User: The target is Protein D2 from Ascidiacea: MESAWSKNELDQVEDCPKEQANVKFNDFHLNEIGQITTPTVVQNEPTVTWTTENGKLYSIFMTDPDAPSRAEPKFREWYHWGVINIPGTNIKEGQVVAEYVGAGPPEGTGLHRYVFLVYEQNEKVETSDKIGMVMKGRDTQKIQDIAKKYKLGCLVAAACFQAQYDDYVPLLYAKFQ
The starting design is a 68-residue minibinder: MDLSKFSKEQLRVMKEITEIGIKTAKEMVKAIDDSGDQSEDTKKFKQMLLHLIEFLYWFLNDVEMALQ

A model of the two together, with the target as the first chain:
Amino acid sequence: MESAWSKNELDQVEDCPKEQANVKFNDFHLNEIGQITTPTVVQNEPTVTWTTENGKLYSIFMTDPDAPSRAEPKFREWYHWGVINIPGTNIKEGQVVAEYVGAGPPEGTGLHRYVFLVYEQNEKVETSDKIGMVMKGRDTQKIQDIAKKYKLGCLVAAACFQAQYDDYVPLLYAKFQ
Amino acid sequence: MDLSKFSKEQLRVMKEITEIGIKTAKEMVKAIDDSGDQSEDTKKFKQMLLHLIEFLYWFLNDVEMALQ
């Protein structure tokens, strides 16, 4: 895992955790760090699992450090998904702080990295934070800063896929409120 | 895009116009979908509108950054 993390330059986002999260988009399984897929495949919220401890709460985030492009990432990081207070791996029972937005790399910007980060929580997080299906408030939101804000514990699992523009992307932008 | 040459007042106008443009383009896409028109010209027009929406969202992001 550490070799693939370094090869994909993911220290720009976070330190490498010890475990790869299990991420599945319908029939597509994310097996390798930096595996290439499409916005169409990842358009809907995935199933994600990781090793848990009894009685612990977890936070999961998805982030794009390559907004608007990897070459000129002036909006690093773009906040794609955030769920906190997750009991075990029951993400549906967690508190959504940023609604899931699938990969939306602009045309002509090449491959973007999309990084899942799972933190163990020290305690239950109390917040009114919520980002709906909107563009506003998602740019320049580094996950490390969000983790500090919520006083989260250790990064315990991560995963990463890459995607570039496909025909779904314009449909995604039409969904934003 | 470098928007540093514009005043805050000009940027606020640009923001409002861009927001109206996004709303209008989305309404046009919905109207096309509701019409059931399957002509090639209408399909091309819809695709142009979808690309415009994408561009306007990133332009809005640039404007909002310049307003900070």
How does it sit on the target?

Reply: Mostly through its second helix, though every structure and binding effect here comes from computer models, not measurements. The binder's W58 nestles among target P68, F75, P106 and Y173, hydrogen bonding to that tyrosine. Binder I53, E54 and Y57 also meet Y173, while L50 rests on target P170, and N61 and M65 on target F75. Binder D62 forms a salt bridge with target K74, and H51 hydrogen bonds to target Y165. From the first helix, K26 reaches the backbone of target F176.

User: The first round changes the binder by L50→F, Y57→F, W58→F and M65→Y. Is binding lost?

Reply: Yes, predicted binding declines. F58 loses tryptophan's contacts with target P68 and F75 and its hydrogen bond to Y173, while F57 lacks the hydroxyl that bonds to the target's F176 backbone. These losses probably outweigh the wider reach of F50. The start remains the incumbent, the design on which the next substitutions are made.

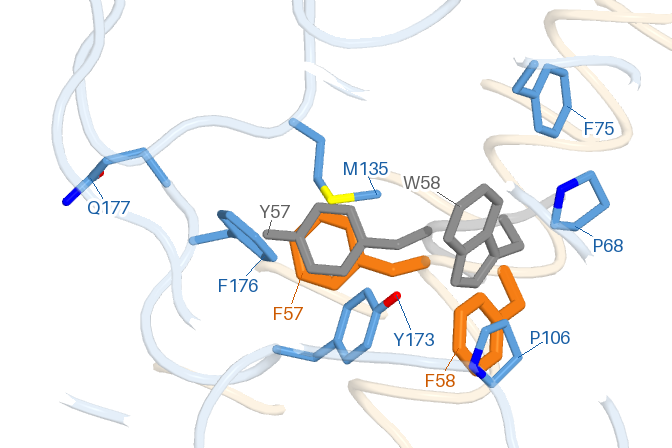
W58→F and Y57→F near target F75, Y173 and F176, with old side chains gray, new ones orange and target residues blue. In every panel, a dashed line is a polar contact in that particular model; the discussion ignores those that don't recur across predictions.

User: Is the variant with K26→I, E54→I, W58→I and D62→Q worse at binding than the incumbent?

Reply: Yes, it is predicted to be far worse. It has no reliable placement, so its contacts are unknown. Removing the large indole, the salt bridge and the hydrogen bonds from K26 and E54 together may leave too little to orient the binder.

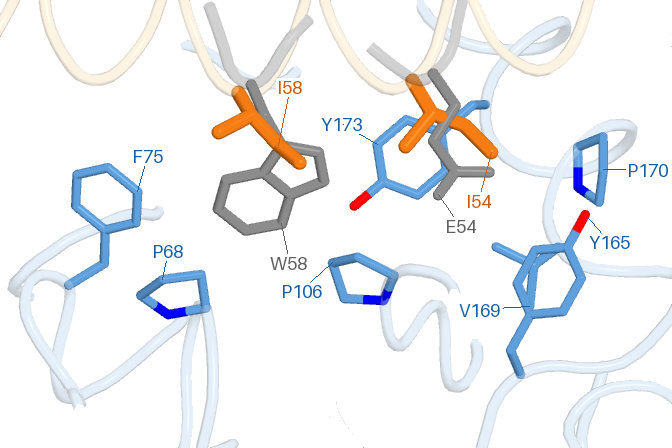
E54→I and W58→I beside target F75, P106 and Y173.

User: Would K26→Q, I53→Y, E54→D and N61→S be a step backward?

Reply: Yes, modelled binding worsens greatly, and the docking becomes uncertain. A tyrosine at 53 might crowd target Y173, and the shorter side chains at 54 and 61 might miss target E107 and F75, but no single culprit can be identified.

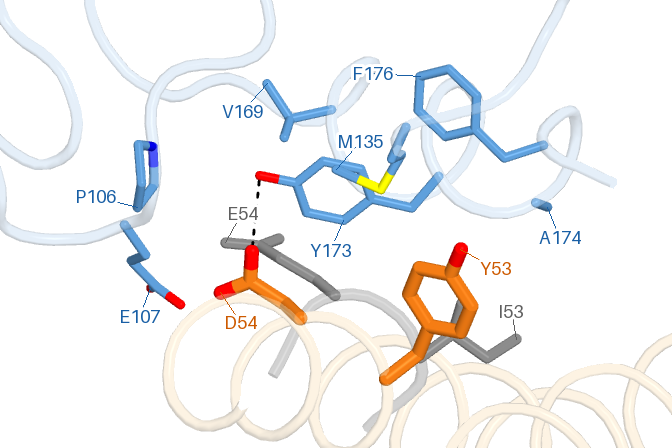
E54→D and I53→Y near target E107, Y173 and A174.

User: Would you keep or drop a variant with M1→Q and I53→S?

Reply: Drop it; predicted binding suffers. Isoleucine lies against the ring of target Y173, which the small, polar serine only grazes. That seems a likelier cause than losing the faint contact between binder M1 and target K74. A new contact from W58 to target W78 apparently doesn't compensate.

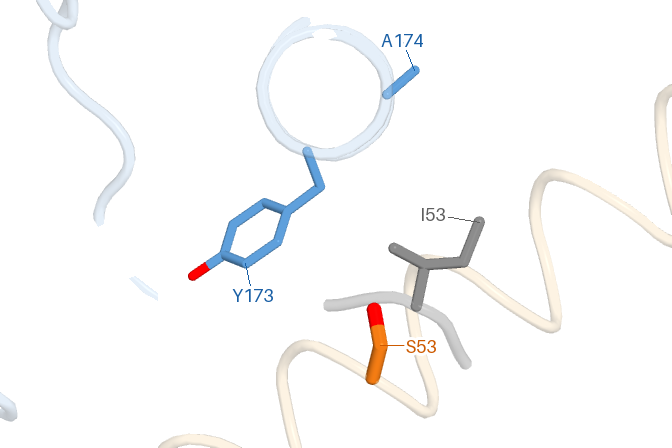
I53→S next to target Y173 and A174.

User: Is binding lost with E54→S and D62→R?

Reply: Yes, computed binding declines steeply, leaving no dependable structure. Arginine puts a positive charge where aspartate pairs with target K74, so repulsion is plausible. Serine may also be too small to cover target Y173 as E54 does.

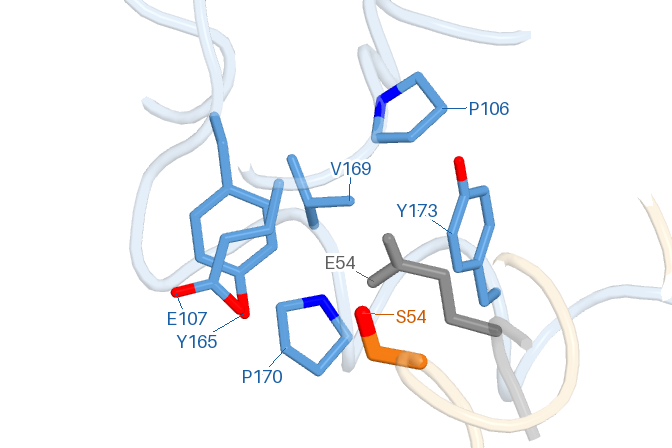
E54→S near target E107, V169 and Y173.

User: Does a variant with D62→T and E64→D bind worse than the incumbent?

Reply: Yes, it is expected to. Neutral threonine gives up the salt bridge to target K74 and merely brushes F75. Position 64 loses only a marginal contact with target K136, so the missing charge pair is the more likely explanation.

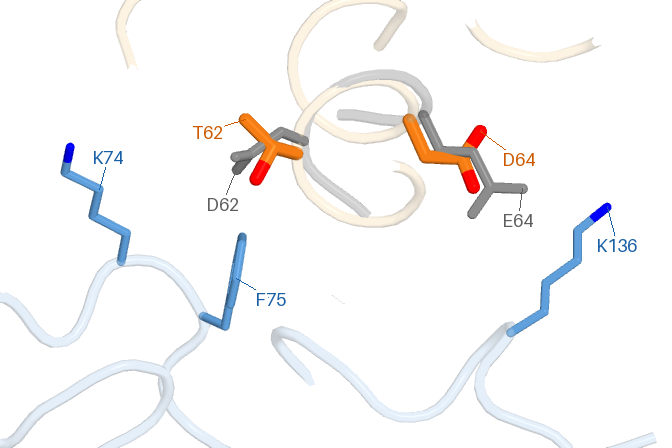
D62→T and E64→D with target K74, F75 and K136.

User: Would K26→Q with W58→Y set the binder back?

Reply: Yes, a long way in the prediction, with no convincing bound arrangement. Tyrosine is aromatic, but its single ring may not span target P68, F75, P106 and Y173 as tryptophan does. Losing the K26 hydrogen bond could contribute too.

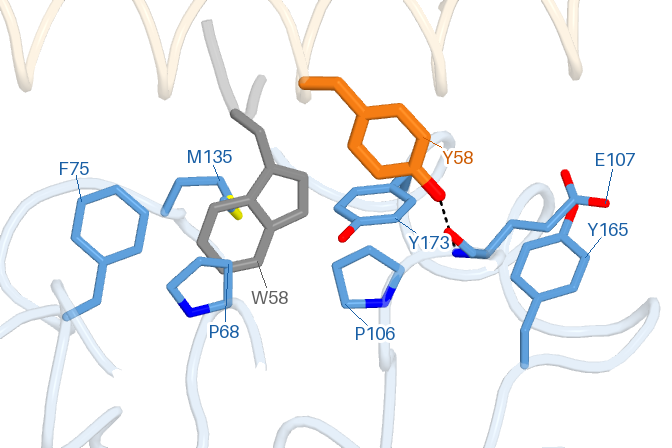
W58→Y among target P68, F75, P106 and Y173.

User: Keep or drop K26→R, E54→L, Y57→N and M65→R?

Reply: Drop them; modelled binding suffers badly, and the binder's position is unresolved. In the incumbent, Y57 lies against target M135, Y173 and F176, and M65 against target F75. Polar replacements probably suit those greasy surfaces poorly, though the four effects can't be separated.

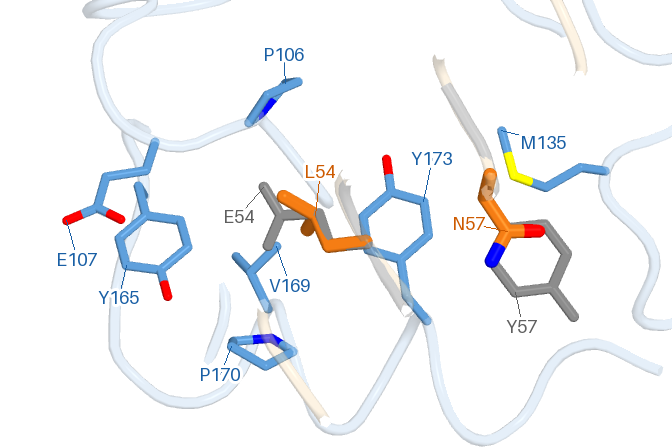
E54→L and Y57→N near target M135, V169, P170 and Y173.

User: Do Y57→M and M65→V cost any binding?

Reply: Yes, predicted binding falls. Methionine touches the same target residues as tyrosine but cannot supply its hydrogen bond to the F176 backbone. V65 still meets target F75, while W58 loses target P68. This suggests that hydrophobic contact alone is not enough at 57.

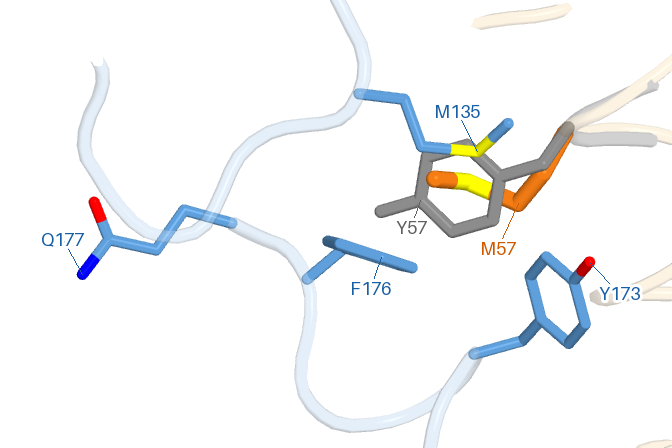
Y57→M against target M135, Y173 and F176.

User: Is the variant with E54→Q and D62→H a poorer binder than the incumbent?

Reply: Yes, far poorer as computed, with no trustworthy pose to inspect. Both substitutions remove a negative charge, and histidine, usually neutral, is unlikely to sustain the salt bridge with target K74.

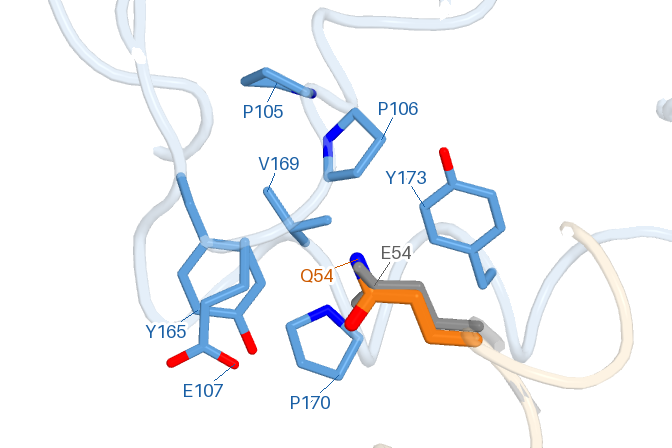
E54→Q, laid onto the earlier design's pose, near target P106, E107 and Y173.

User: Would S7→T, R12→E, K44→R and E54→A be a step backward?

Reply: No, the prediction is more like standing still. The first three positions have no lasting contact with the target. Alanine keeps touching target Y173 but gives up the hydrogen bond to the E107 backbone, which therefore seems dispensable. The incumbent stays.

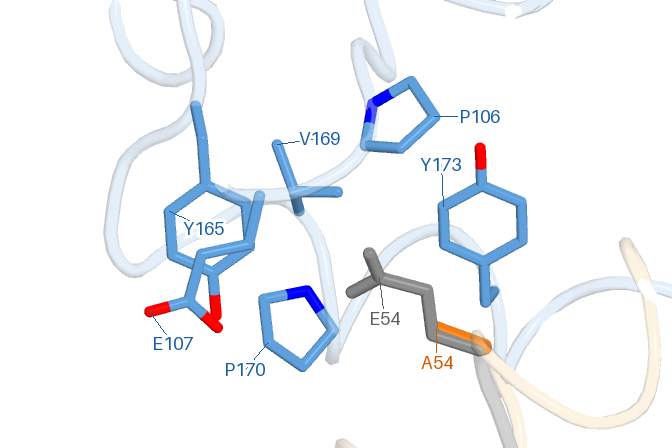
E54→A beside target E107 and Y173.

User: Would you keep or drop K26→Y with H51→N?

Reply: Keep the pair; predicted binding improves, making this the new incumbent. Y26 trades lysine's hydrogen bond to target F176 for one to the Y173 backbone, and lays its ring against M135 and F176. N51 loses histidine's bond to target Y165. The packing also shifts: binder Q47 gains target P170 and L50 gains target Y173 and A174, while binder I53 and Y57 lose contacts. Either substitution could be responsible for the gain.

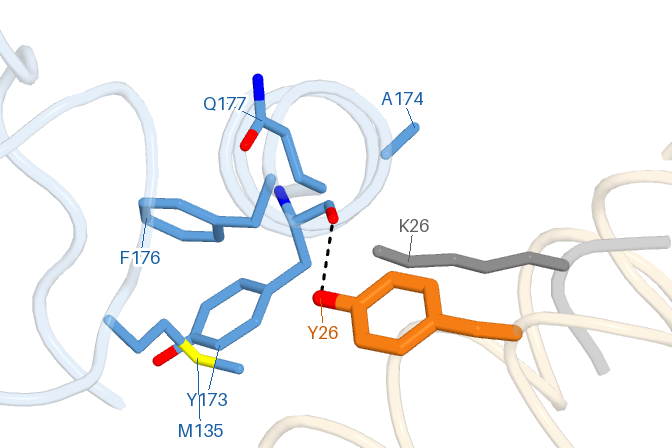
K26→Y near target M135, Y173 and F176.

User: On that design, is binding lost with E9→S, E27→R, Q38→E and E54→K?

Reply: Yes, modelled binding drops sharply, and no clear docking emerges. Of these positions, only 54 steadily touches the target in the incumbent. Since alanine is tolerated there, the trouble may be lysine's length and positive charge more than the loss of glutamate.

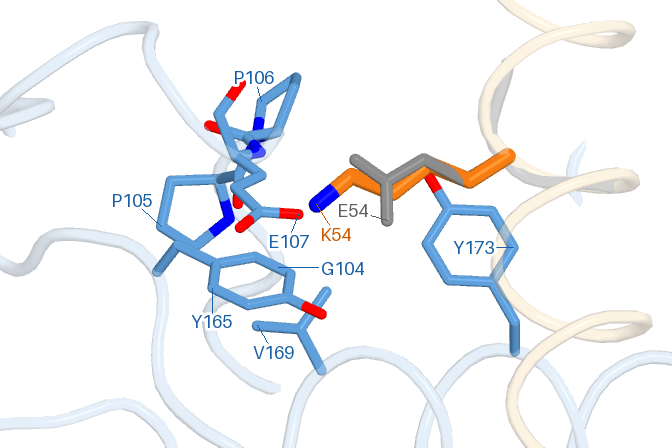
E54→K, laid onto the earlier design's pose, near target P106, E107 and Y173.

User: Is a variant with Y26→K and E40→P worse than the incumbent?

Reply: Yes, it is predicted to be worse. Lysine regains its bond to the target's F176 backbone and touches A174, but the ring's packing on M135 and F176 is gone. Binder position 40 lies off the interface, although proline could disturb its helix.

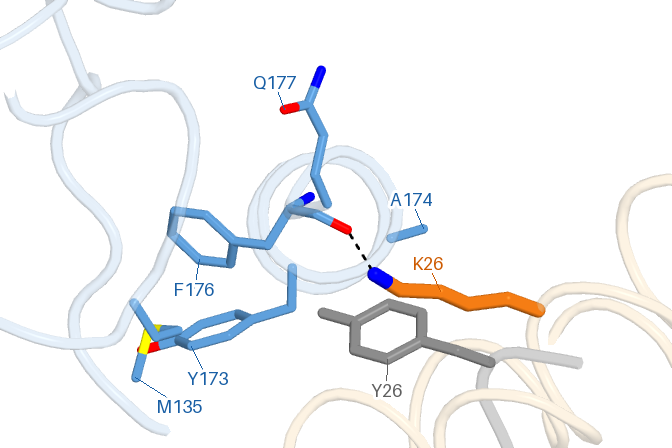
Y26→K beside target M135, A174 and F176.

User: Would Y26→K be a step backward with Q47→S instead?

Reply: Yes, computed binding worsens. The same ring contacts disappear, and the short serine no longer reaches target P170. Both rounds point to tyrosine helping in this incumbent, though neither tests it alone.

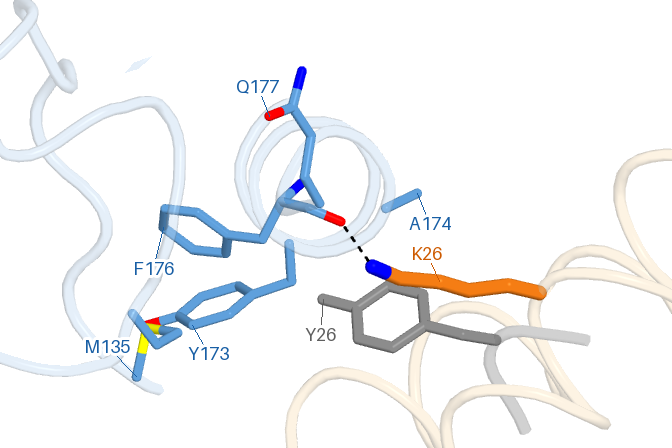
Y26→K with target M135, Y173 and F176.

User: Keep or drop Y26→K, E54→L, N61→M and M65→W?

Reply: Keep them; binding is predicted to improve, and this becomes the incumbent. L54 gives up the bond to target E107 but spreads across V169, P170 and Y173, a nonpolar patch suited to leucine. M61 retains target F75 and adds D139, and W65 sets a broader surface against target K74 and F75. K26 returns to the target's F176 backbone. The added hydrophobic packing plausibly outweighs losing Y26, though the credit belongs to the set. E54→L also appears in an earlier losing combination, so the accompanying changes matter.

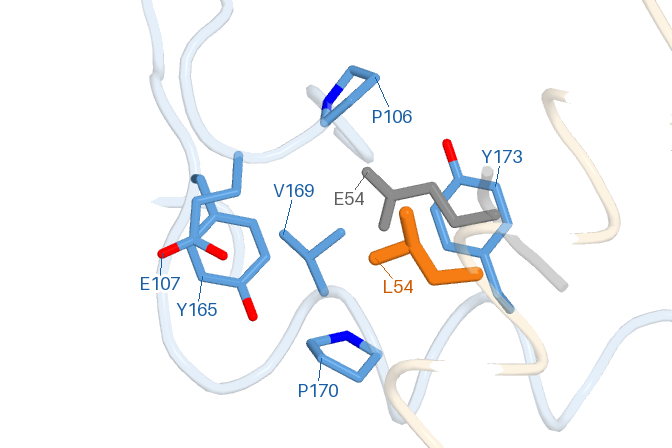
E54→L against target V169, P170 and Y173.

User: From there, is binding lost with M1→I, L50→F, N51→Y and D62→S?

Reply: Yes, predicted binding declines greatly. F50 extends from target L171 to P170 and A174, Y51 only skims the surface, and I1 makes no stable contact. Serine loses the salt bridge to target K74, the likeliest cause given that every variant replacing D62 fares worse.

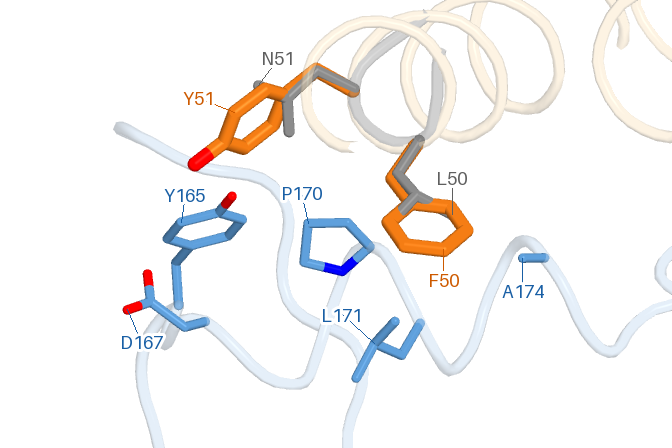
L50→F and N51→Y near target Y165, P170, L171 and A174.

User: Is the variant with K26→R and M61→F worse than the incumbent?

Reply: Yes, much worse as modelled. R26 keeps the backbone bond, and F61 adds target W78 and M135. However, L54 loses target P170 and Y57 loses its hydrogen bond to target F176. The rigid ring may nudge the helix out of place, but the contacts don't fully explain so large a drop.

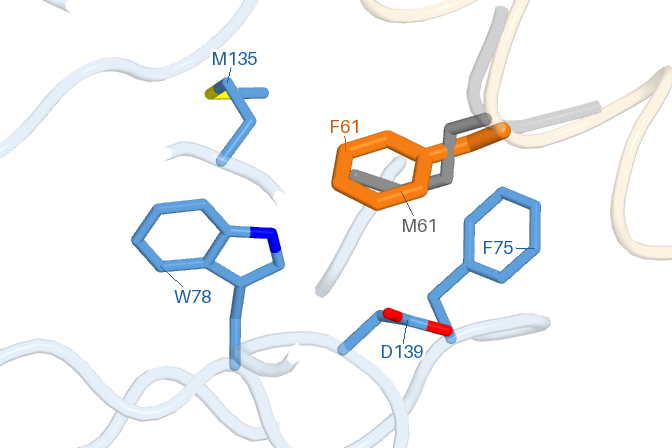
M61→F among target F75, W78, M135 and D139.

User: Which design is best overall?

Reply: The one from round sixteen, which carries H51→N, E54→L, N61→M and M65→W and is predicted to bind far better than the start: MDLSKFSKEQLRVMKEITEIGIKTAKEMVKAIDDSGDQSEDTKKFKQMLLNLILFLYWFLMDVEWALQ

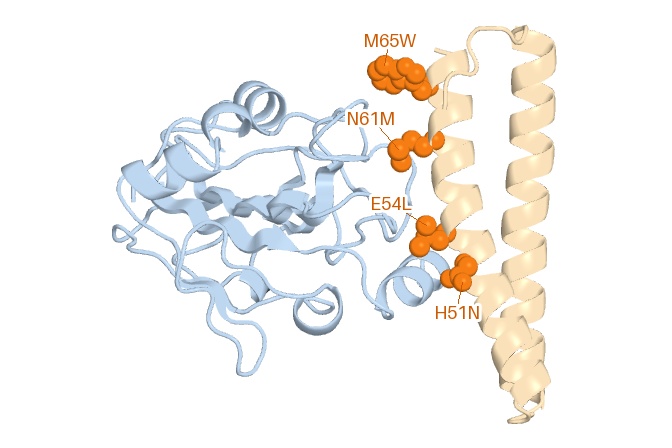
The final complex, with the target pale blue, the binder pale orange and side chains that differ from the start as orange spheres.

User: What does this target want from a binder?

Reply: The predictions favor a largely hydrophobic helix face covering target Y173 and F75, held by a few polar links. On the binder, that means tryptophan at 58 for broad packing and a hydrogen bond, tyrosine at 57 to reach the target's F176 backbone, and aspartate at 62 opposite target K74. Around these, they favor aliphatic L50, I53 and L54, flexible M61 and aromatic W65, with the last three supported only as a group. Position 26 can hydrogen bond to the target backbone through lysine or tyrosine.

They disfavor smaller side chains at 58, losing the hydroxyl at 57, a neutral or positive residue at 62, serine at 53, lysine at 54 and phenylalanine at 61. Each of those cautions is inferred from substitutions made in combination.